# A nanobody against a DUF4194 domain-containing protein

The target is a DUF4194 domain-containing protein from Pseudomonadota.

Target sequence: MTLNETLHAQLSLHALSLERFREIVARLFAVGIVMREEDGVEQRLYDDARRIEACLGDYFQLGGFRLEHNLKGEFFRLYAPGAEVPGLPEDGLEPVPGLRARLSPDFVAAALALRFQYQQGLAEGGSRLTDSGEVLTRFEELSATLQTQLKRALPPTSVERQRLLNELKRHRLIRLAANFSMDDEDALLAIRPTILGIISDDMLEAALESEPLAVGSEAAADEEQGDLQGTLDEMPEDALEDSLEAAHKEGSIE

Starting nanobody, numbered sequentially along the chain: QVQLQESGGGLVQPGGSLRLSCAASGSSFSIHTAGWYRQAPGKQREQVATITRSGYIYYADSVKGRFTISRDNAKNTVYLQMNSLKPEDTAVYYCNAVFITRSGSLFESWGQGTQVTVSS

Predicted starting complex, target first:
Amino acid sequence: MTLNETLHAQLSLHALSLERFREIVARLFAVGIVMREEDGVEQRLYDDARRIEACLGDYFQLGGFRLEHNLKGEFFRLYAPGAEVPGLPEDGLEPVPGLRARLSPDFVAAALALRFQYQQGLAEGGSRLTDSGEVLTRFEELSATLQTQLKRALPPTSVERQRLLNELKRHRLIRLAANFSMDDEDALLAIRPTILGIISDDMLEAALESEPLAVGSEAAADEEQGDLQGTLDEMPEDALEDSLEAAHKEGSIE
Amino acid sequence: QVQLQESGGGLVQPGGSLRLSCAASGSSFSIHTAGWYRQAPGKQREQVATITRSGYIYYADSVKGRFTISRDNAKNTVYLQMNSLKPEDTAVYYCNAVFITRSGSLFESWGQGTQVTVSS
Repeated sequence: MTLNETLHAQLSLHALSLERFREIVARLFAVGIVMREEDGVEQRLYDDARRIEACLGDYFQLGGFRLEHNLKGEFFRLYAPGAEVPGLPEDGLEPVPGLRARLSPDFVAAALALRFQYQQGLAEGGSRLTDSGEVLTRFEELSATLQTQLKRALPPTSVERQRLLNELKRHRLIRLAANFSMDDEDALLAIRPTILGIISDDMLEAALESEPLAVGSEAAADEEQGDLQGTLDEMPEDALEDSLEAAHKEGSIE
Repeated sequence: QVQLQESGGGLVQPGGSLRLSCAASGSSFSIHTAGWYRQAPGKQREQVATITRSGYIYYADSVKGRFTISRDNAKNTVYLQMNSLKPEDTAVYYCNAVFITRSGSLFESWGQGTQVTVSS
């Protein structure tokens, strides 16, 4: 029996079309994650992917990829060959540089700042926590955290800042307000628990202690791969200790 | 377009009680997180209490034991029961609600405010 015949048989058993299978695969290759809570489209893709999880896993494994299912968070994450997967041993493969878009230093710094804010939200007794495990925050607090904890600034132009936030959203790390504006210091964000899958406790601790930690989550194509890890290795240790200019005072409301 | 309508404010003597209500209308969105904030003249707005869809609750220290937040998810309504009121509780009280759209975006709405005055 050919691979195609086996695939069609499995899809038929679960009443799934080849078109739906292709849609799931394309999303995982393009973004690296399919998450049920992202929107109605991803809800349907996740529910279908779960029904054929073993088939999807086998498909990706043939290419040297690893598909991980987080049942609690209701998402699938795809890791490229040679990627370091939190909690799993190495796969013995070499990273393939052409399989993913490079993550910028600004993206990695923002992810670290979001990870720090996420930890604070967990410690605050739930004033900003949602039922889905997201932490509500304000755009100005991201800027302040970058400055005070990492000695970094947001990109200097509105276009670059918009691009950064769009990339964070594309990687399922944040939600933005429907009317989000860079000029609104009270603009609402949500930090999603998926951040834990790319910034570990050890990585956060090392970044805050100004020690480079050459560890990161790698994901397919345009997520977490060597760029994230490489950017973490490039961050100056002192940038994490006393980074920012003026601290922002946070109100829940202005 | 979600609109929040507050009610239940007014004048009350020290030690008295009021119950504030906040009804959400104009959309099929479910309130994800809702809360009450207050602002006294010349002061910054402060968080009073918040409640999530599942019933997880936060209270500011200044109101613990005296105020109770609750919600009726079927009516998309949030309540603040205020007991043992003090002159220091005098403020405009604002309802806040956070919704998640079908596209996964956040939407935040504020009510217009309702005056609570605690005076003899």

Every structure and effect described here is a prediction, and none rests on a binding measurement.

## CDR2 and CDR3 contacts

What do R53->S, L106->D and E108->Q do to the starting nanobody? In CDR2, R53 hydrogen-bonds through its backbone to the target's D131. In CDR3, L106 lies against target residues R175, L176, L188, L189 and A190 and pairs its backbone with L176 and A178, while E108 forms a salt bridge with the target's R138 and touches L188.

The mutant ranks far lower, with no reliable binding mode, so the starting design remains the parent, the best design so far. Putting a charge into a largely nonpolar patch and removing a salt bridge are both plausible costs, though their shares cannot be separated.

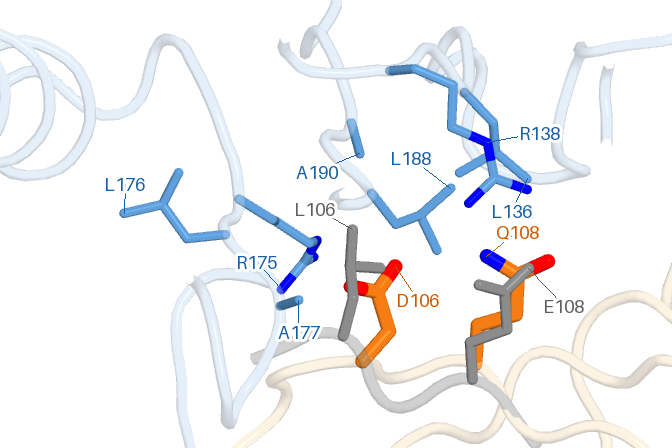
L106->D and E108->Q are overlaid on the parent's pose near target residues R138, R175, L176 and L188, with old side chains gray, new ones orange and target residues blue. In every panel, a dashed line is a polar contact in that particular model; a bond that most other predictions lack is treated as absent in the text.

How does T52->P fare together with L106->T? The nanobody's T52, in CDR2, hydrogen-bonds to the target's D131, and L106 fills the patch around target L176 and L188.

The calculation strongly disfavors the pair and cannot place the nanobody with confidence. Proline has no hydroxyl and restricts the backbone, while threonine is shorter and more polar than leucine. Either change could be responsible.

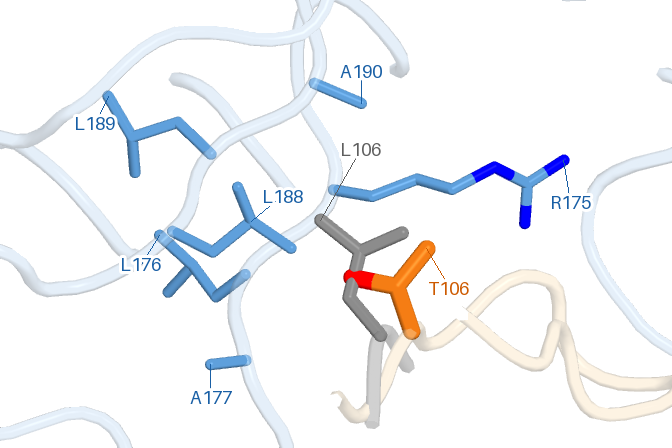
L106->T is shown on the parent's pose among target residues R175, L176, L188, L189 and A190.

What about T52->F alone? This exchanges the small side chain that bonds to the target's D131 for an aromatic ring.

Predicted affinity decreases sharply, and no dependable pose emerges. The likely reading is that, among this parent's surrounding residues, the ring does not make up for the lost hydrogen bond.

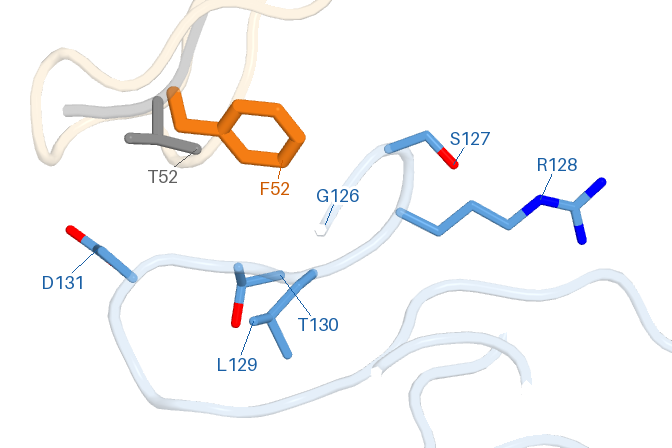
T52->F is shown beside the target loop from G126 to D131.

What follows from combining T52->Q, S54->R and I100->S? The nanobody's T52 and S54 both hydrogen-bond to target D131, with S54 using its backbone as well as its side chain. I100, in CDR3, rests against target R175.

The combination is predicted to destabilize the complex severely, leaving its geometry unresolved. Longer side chains may be unable to reproduce the close bonds to D131, and serine offers R175 little surface to lie against.

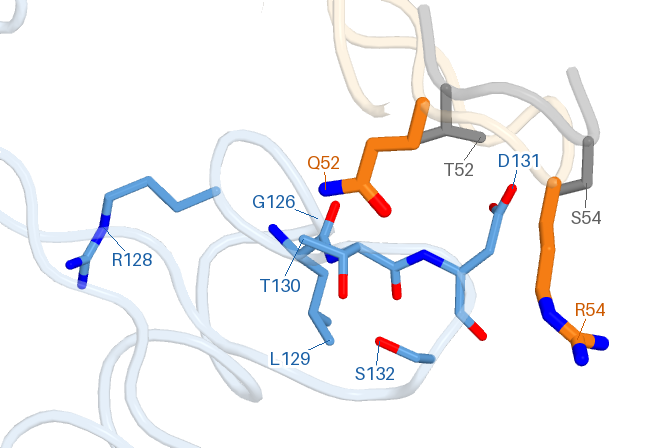
T52->Q and S54->R are placed on the parent's pose near target residues L129, T130, D131 and S132.

How does CDR3 respond to V98->E, I100->Q and S105->I? These nanobody positions touch the target's L188, R175 and A178, respectively.

This mutant also ranks far below the parent and has no credible pose. Two nonpolar contacts become polar at once, and a charged glutamate beside L188 seems especially costly, although no mutant tests it alone.

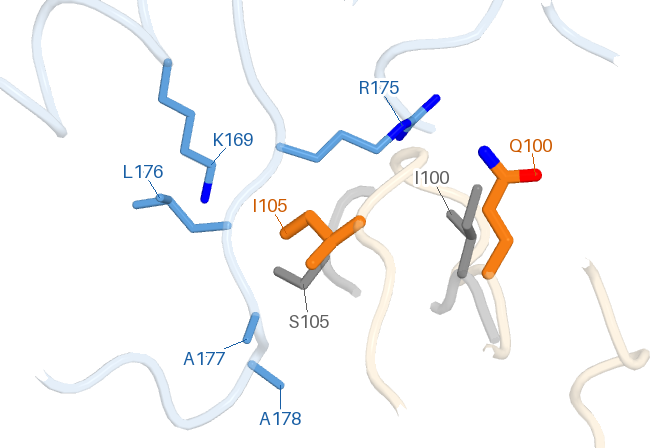
S105->I and I100->Q appear on the parent's pose with target residues K169 and R175 to A178.

What happens with arginines in CDR2, through S54->R and Y58->R? The nanobody's S54 bonds to target D131, and the ring of Y58 lies on target S127.

The pair is predicted to be very harmful, and the docking becomes uncertain. Arginine near an aspartate can look attractive, but position 54 may need a short hydrogen-bond donor more than a positive charge. Losing the ring at 58 could also contribute.

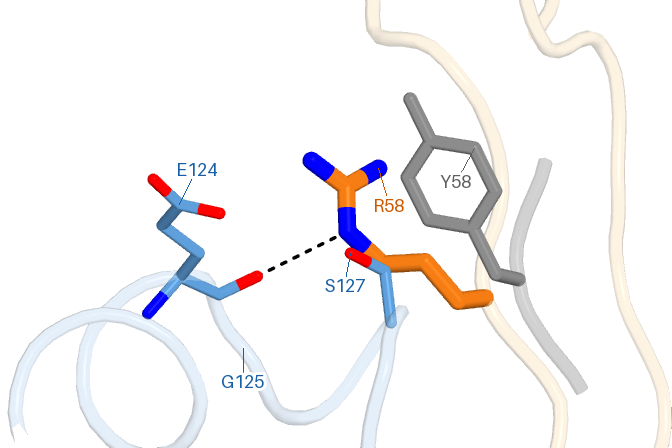
Y58->R is shown near target residues E124, G125 and S127.

## The edges of the interface

What is the effect of S105->D by itself? This CDR3 serine touches the target's A178.

Predicted affinity increases, and the mutant becomes the parent. D105 keeps the A178 contact and adds a salt bridge to K169, on a target helix. The gain probably comes from this charge pairing, which a small side chain achieves without giving up the existing contact.

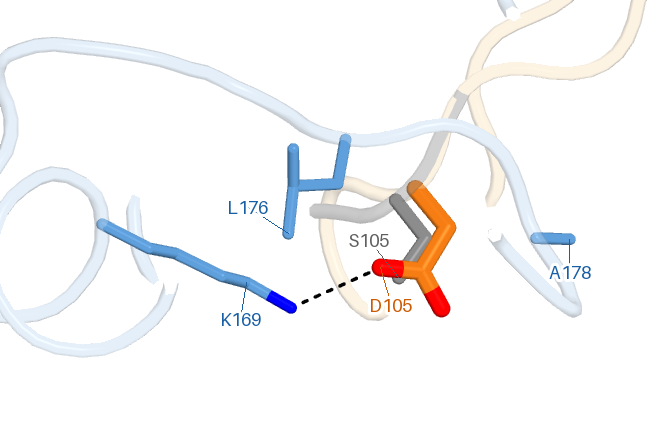
S105->D is shown with target residues K169, L176 and A178.

How do Y56->R and F107->L perform on this new parent? In CDR2, Y56 hydrogen-bonds to the backbone of target G125 and lies against G126. F107, in CDR3, has no persistent contact with the target.

The calculation favors the mutant, and both mutations are carried forward. R56 trades the tyrosine's contacts for a hydrogen bond to the backbone of target L129, and L107 now touches target A178. Arginine's long, flexible side chain is well suited to reaching backbone carbonyls in a loop, but either mutation might supply the gain.

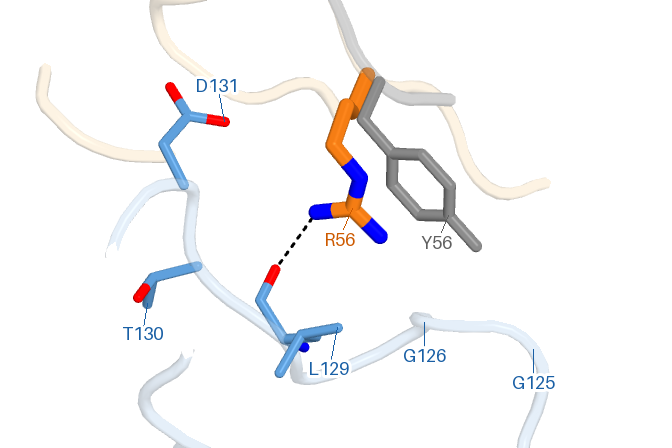
Y56->R is shown with target residues G125, G126, L129, T130 and D131.

## The target's strands and its D131 loop

What comes of R53->N, L106->W and E108->W? The nanobody's R53 makes a backbone bond to target D131, L106 sits in the patch around target L176 and L188, and E108 pairs with target R138.

The mutant ranks much lower and lacks a trustworthy pose. Tryptophan is hydrophobic, but it may be too bulky at 106 to preserve the backbone pairing with the target. At 108 it cannot form the salt bridge.

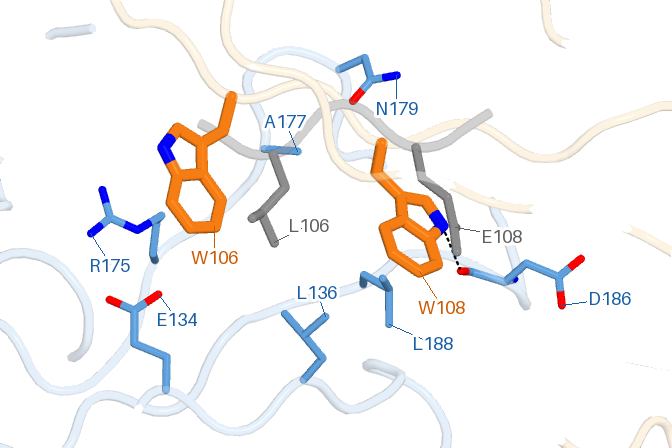
L106->W and E108->W are shown among target residues including L136, R175, D186 and L188.

How is the complex affected by T52->H, D105->R and E108->Y? The nanobody's T52 bonds to and rests against target D131, while D105 and E108 form salt bridges with target K169 and R138.

A large destabilization is predicted, with no settled arrangement of the two proteins. Both acidic partners are gone, and R105 would bring a positive charge toward K169. These are reasonable explanations, although the histidine may add a cost of its own.

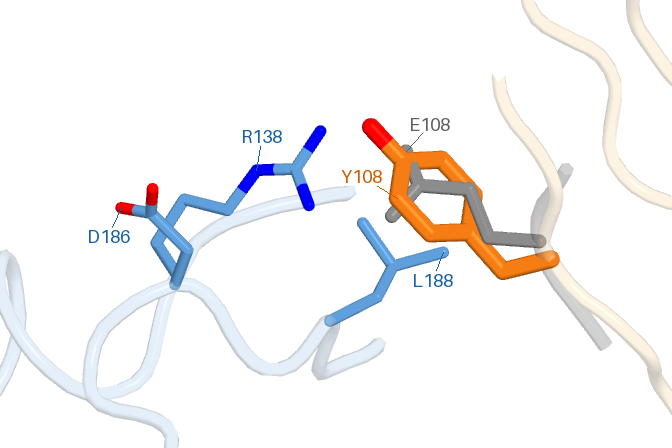
E108->Y is overlaid on the parent's pose beside target residues R138, D186 and L188.

## CDR1 and the neighboring loops

What do S30->R, H32->A and Y58->H change? In CDR1, S30 has no lasting target contact and H32 only grazes target T130. Y58, in CDR2, lies on target S127.

Together they are predicted to be harmless but no help, so the parent is kept. A32 still grazes T130, H58 retains the S127 contact, and R30 comes near the like-charged target R175. Elsewhere, the nanobody's V98 gains a contact with target L136 while L107 loses its contact with A178. These positions may be tolerant, or small gains and losses may cancel.

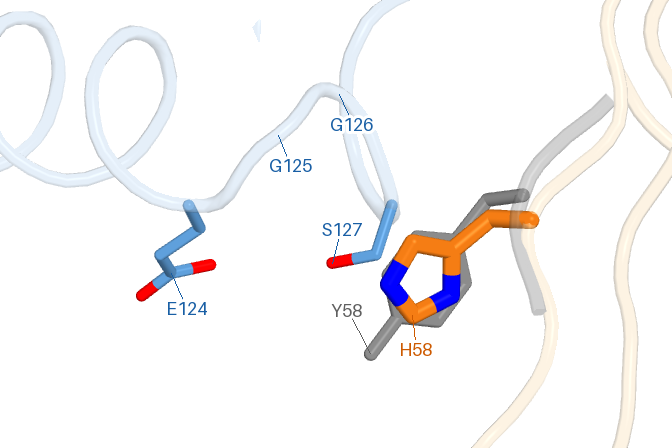
Y58->H is shown next to target residues E124 to S127.

What is the result of T52->D, R56->P and D105->V? The nanobody's T52 bonds to target D131, R56 to the backbone of target L129, and D105 pairs with target K169.

Predicted affinity decreases steeply, and no pose can be relied on. Aspartate at 52 would face another negative charge, proline cannot donate arginine's hydrogen bond, and valine cannot make a salt bridge. Any of these might account for the drop.

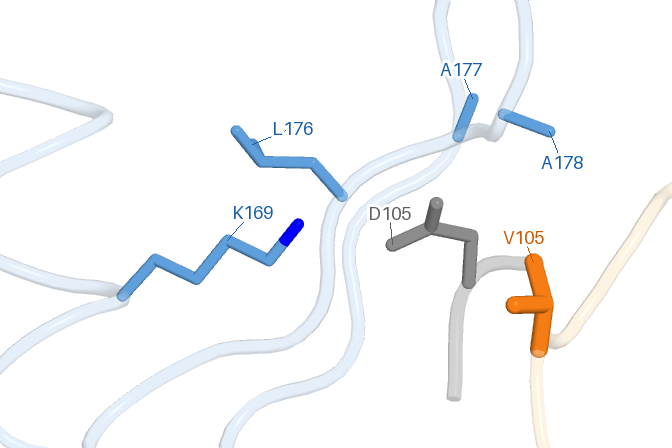
D105->V is placed on the parent's pose near target residues K169, L176, A177 and A178.

How do H32->I, T52->F and I100->L behave together? In the current parent, H32 and I100 only brush the target's T130 and R175, respectively, and T52 bonds to and touches target D131.

This mutant ranks higher and becomes the parent. I32 now sits against T130, F52 covers target L129 and T130, and L100 makes fuller contact with R175, although L107 loses its contact with A178. The nanobody's R56 now forms a salt bridge with D131 and bonds to the backbones of target G126 and L129.

T52->F alone was strongly disfavored in the starting design, so its effect appears to depend on context. Perhaps R56 takes over the pairing with D131, freeing position 52 to form a nonpolar surface with I32. No single mutation can be given the credit.

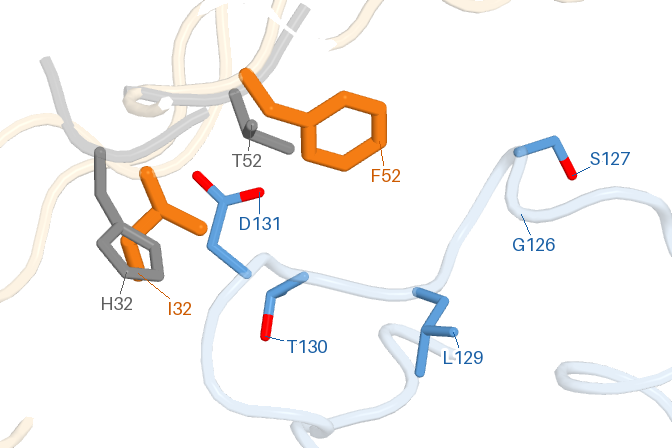
T52->F and H32->I are shown with target residues G126, S127, L129, T130 and D131.

## Charge pairs and nonpolar packing

What happens with I32->V, R56->M and D105->A? The nanobody's I32 touches target T130, R56 engages D131 and the nearby target backbone, and D105 pairs with target K169.

The calculation disfavors this mutant by a wide margin and finds no convincing pose. Methionine has much of arginine's length but neither its charge nor its hydrogen-bond donors, and alanine gives up the K169 bridge. These losses probably matter more than the modest trimming at 32.

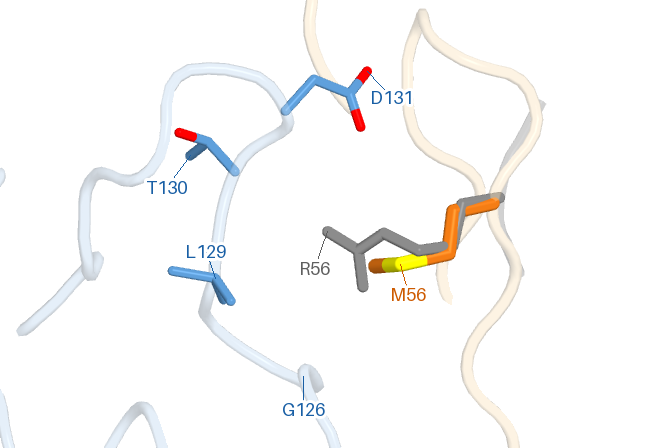
R56->M is overlaid on the parent's pose with target residues G126, L129, T130 and D131.

What do F52->K, V98->E and L106->F bring? The nanobody's F52 lies over target L129 and T130, V98 touches target L188, and L106 occupies the adjoining patch.

The set is predicted to be highly harmful, leaving the binding mode undefined. Two nonpolar contacts become charged, and phenylalanine may not fit the space that leucine fills. Again, the individual effects cannot be untangled.

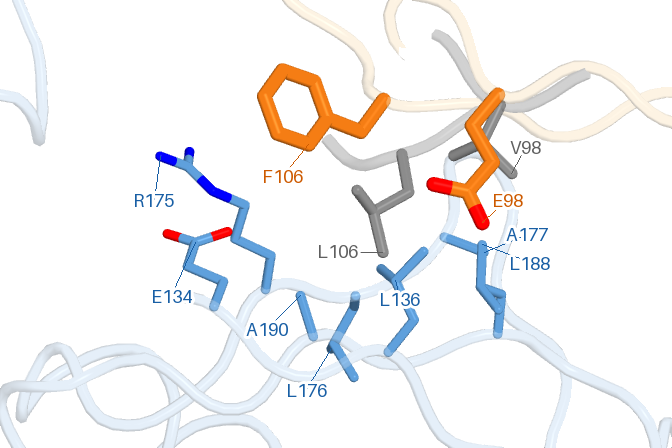
L106->F and V98->E appear on the parent's pose among target residues including L136, R175, L176 and L188.

## The final design

The best design carries H32->I, T52->F, Y56->R, I100->L, S105->D and F107->L. It ranks far higher than the start, and its interface is predicted with confidence. That interface also includes a hydrogen bond from the nanobody's framework residue Q47 to the backbone of target S127.

Final sequence: QVQLQESGGGLVQPGGSLRLSCAASGSSFSIITAGWYRQAPGKQREQVATIFRSGRIYYADSVKGRFTISRDNAKNTVYLQMNSLKPEDTAVYYCNAVFLTRSGDLLESWGQGTQVTVSS

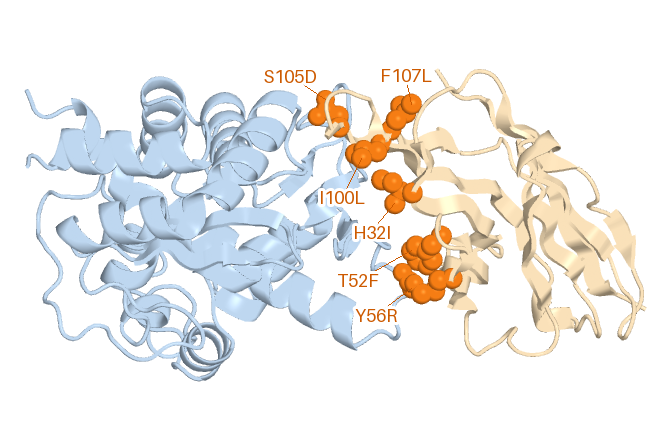
The whole final complex is shown with the target pale blue, the nanobody pale orange and the side chains that differ from the start as orange spheres.

## What the target wants

Along the target's strands, the predictions favor a nonpolar CDR3 surface: V98 on L188, L100 on R175, and L106 in the patch formed by R175, L176 and L188 to A190. Backbone bonds from the nanobody's G104 and L106 accompany this packing. They also favor acidic side chains at 105 and 108, facing target K169 and R138. S105->D is the only improvement traced to a single mutation.

At the target loop from G126 to D131, the favored arrangement has the nanobody's R53 backbone, small polar S54 and positive R56 around D131. Nonpolar I32 and F52 lie on T130, and a ring at 58, tyrosine or histidine, rests on S127. Phenylalanine at 52 is favored only in the company of the other mutations.

The predictions argue against replacing L106, putting glutamate at 98 or arginine at 54, and removing the charges at 56, 105 or 108. Each of these warnings comes from mutants with several changes, so it is firmer for the combinations than for any one residue.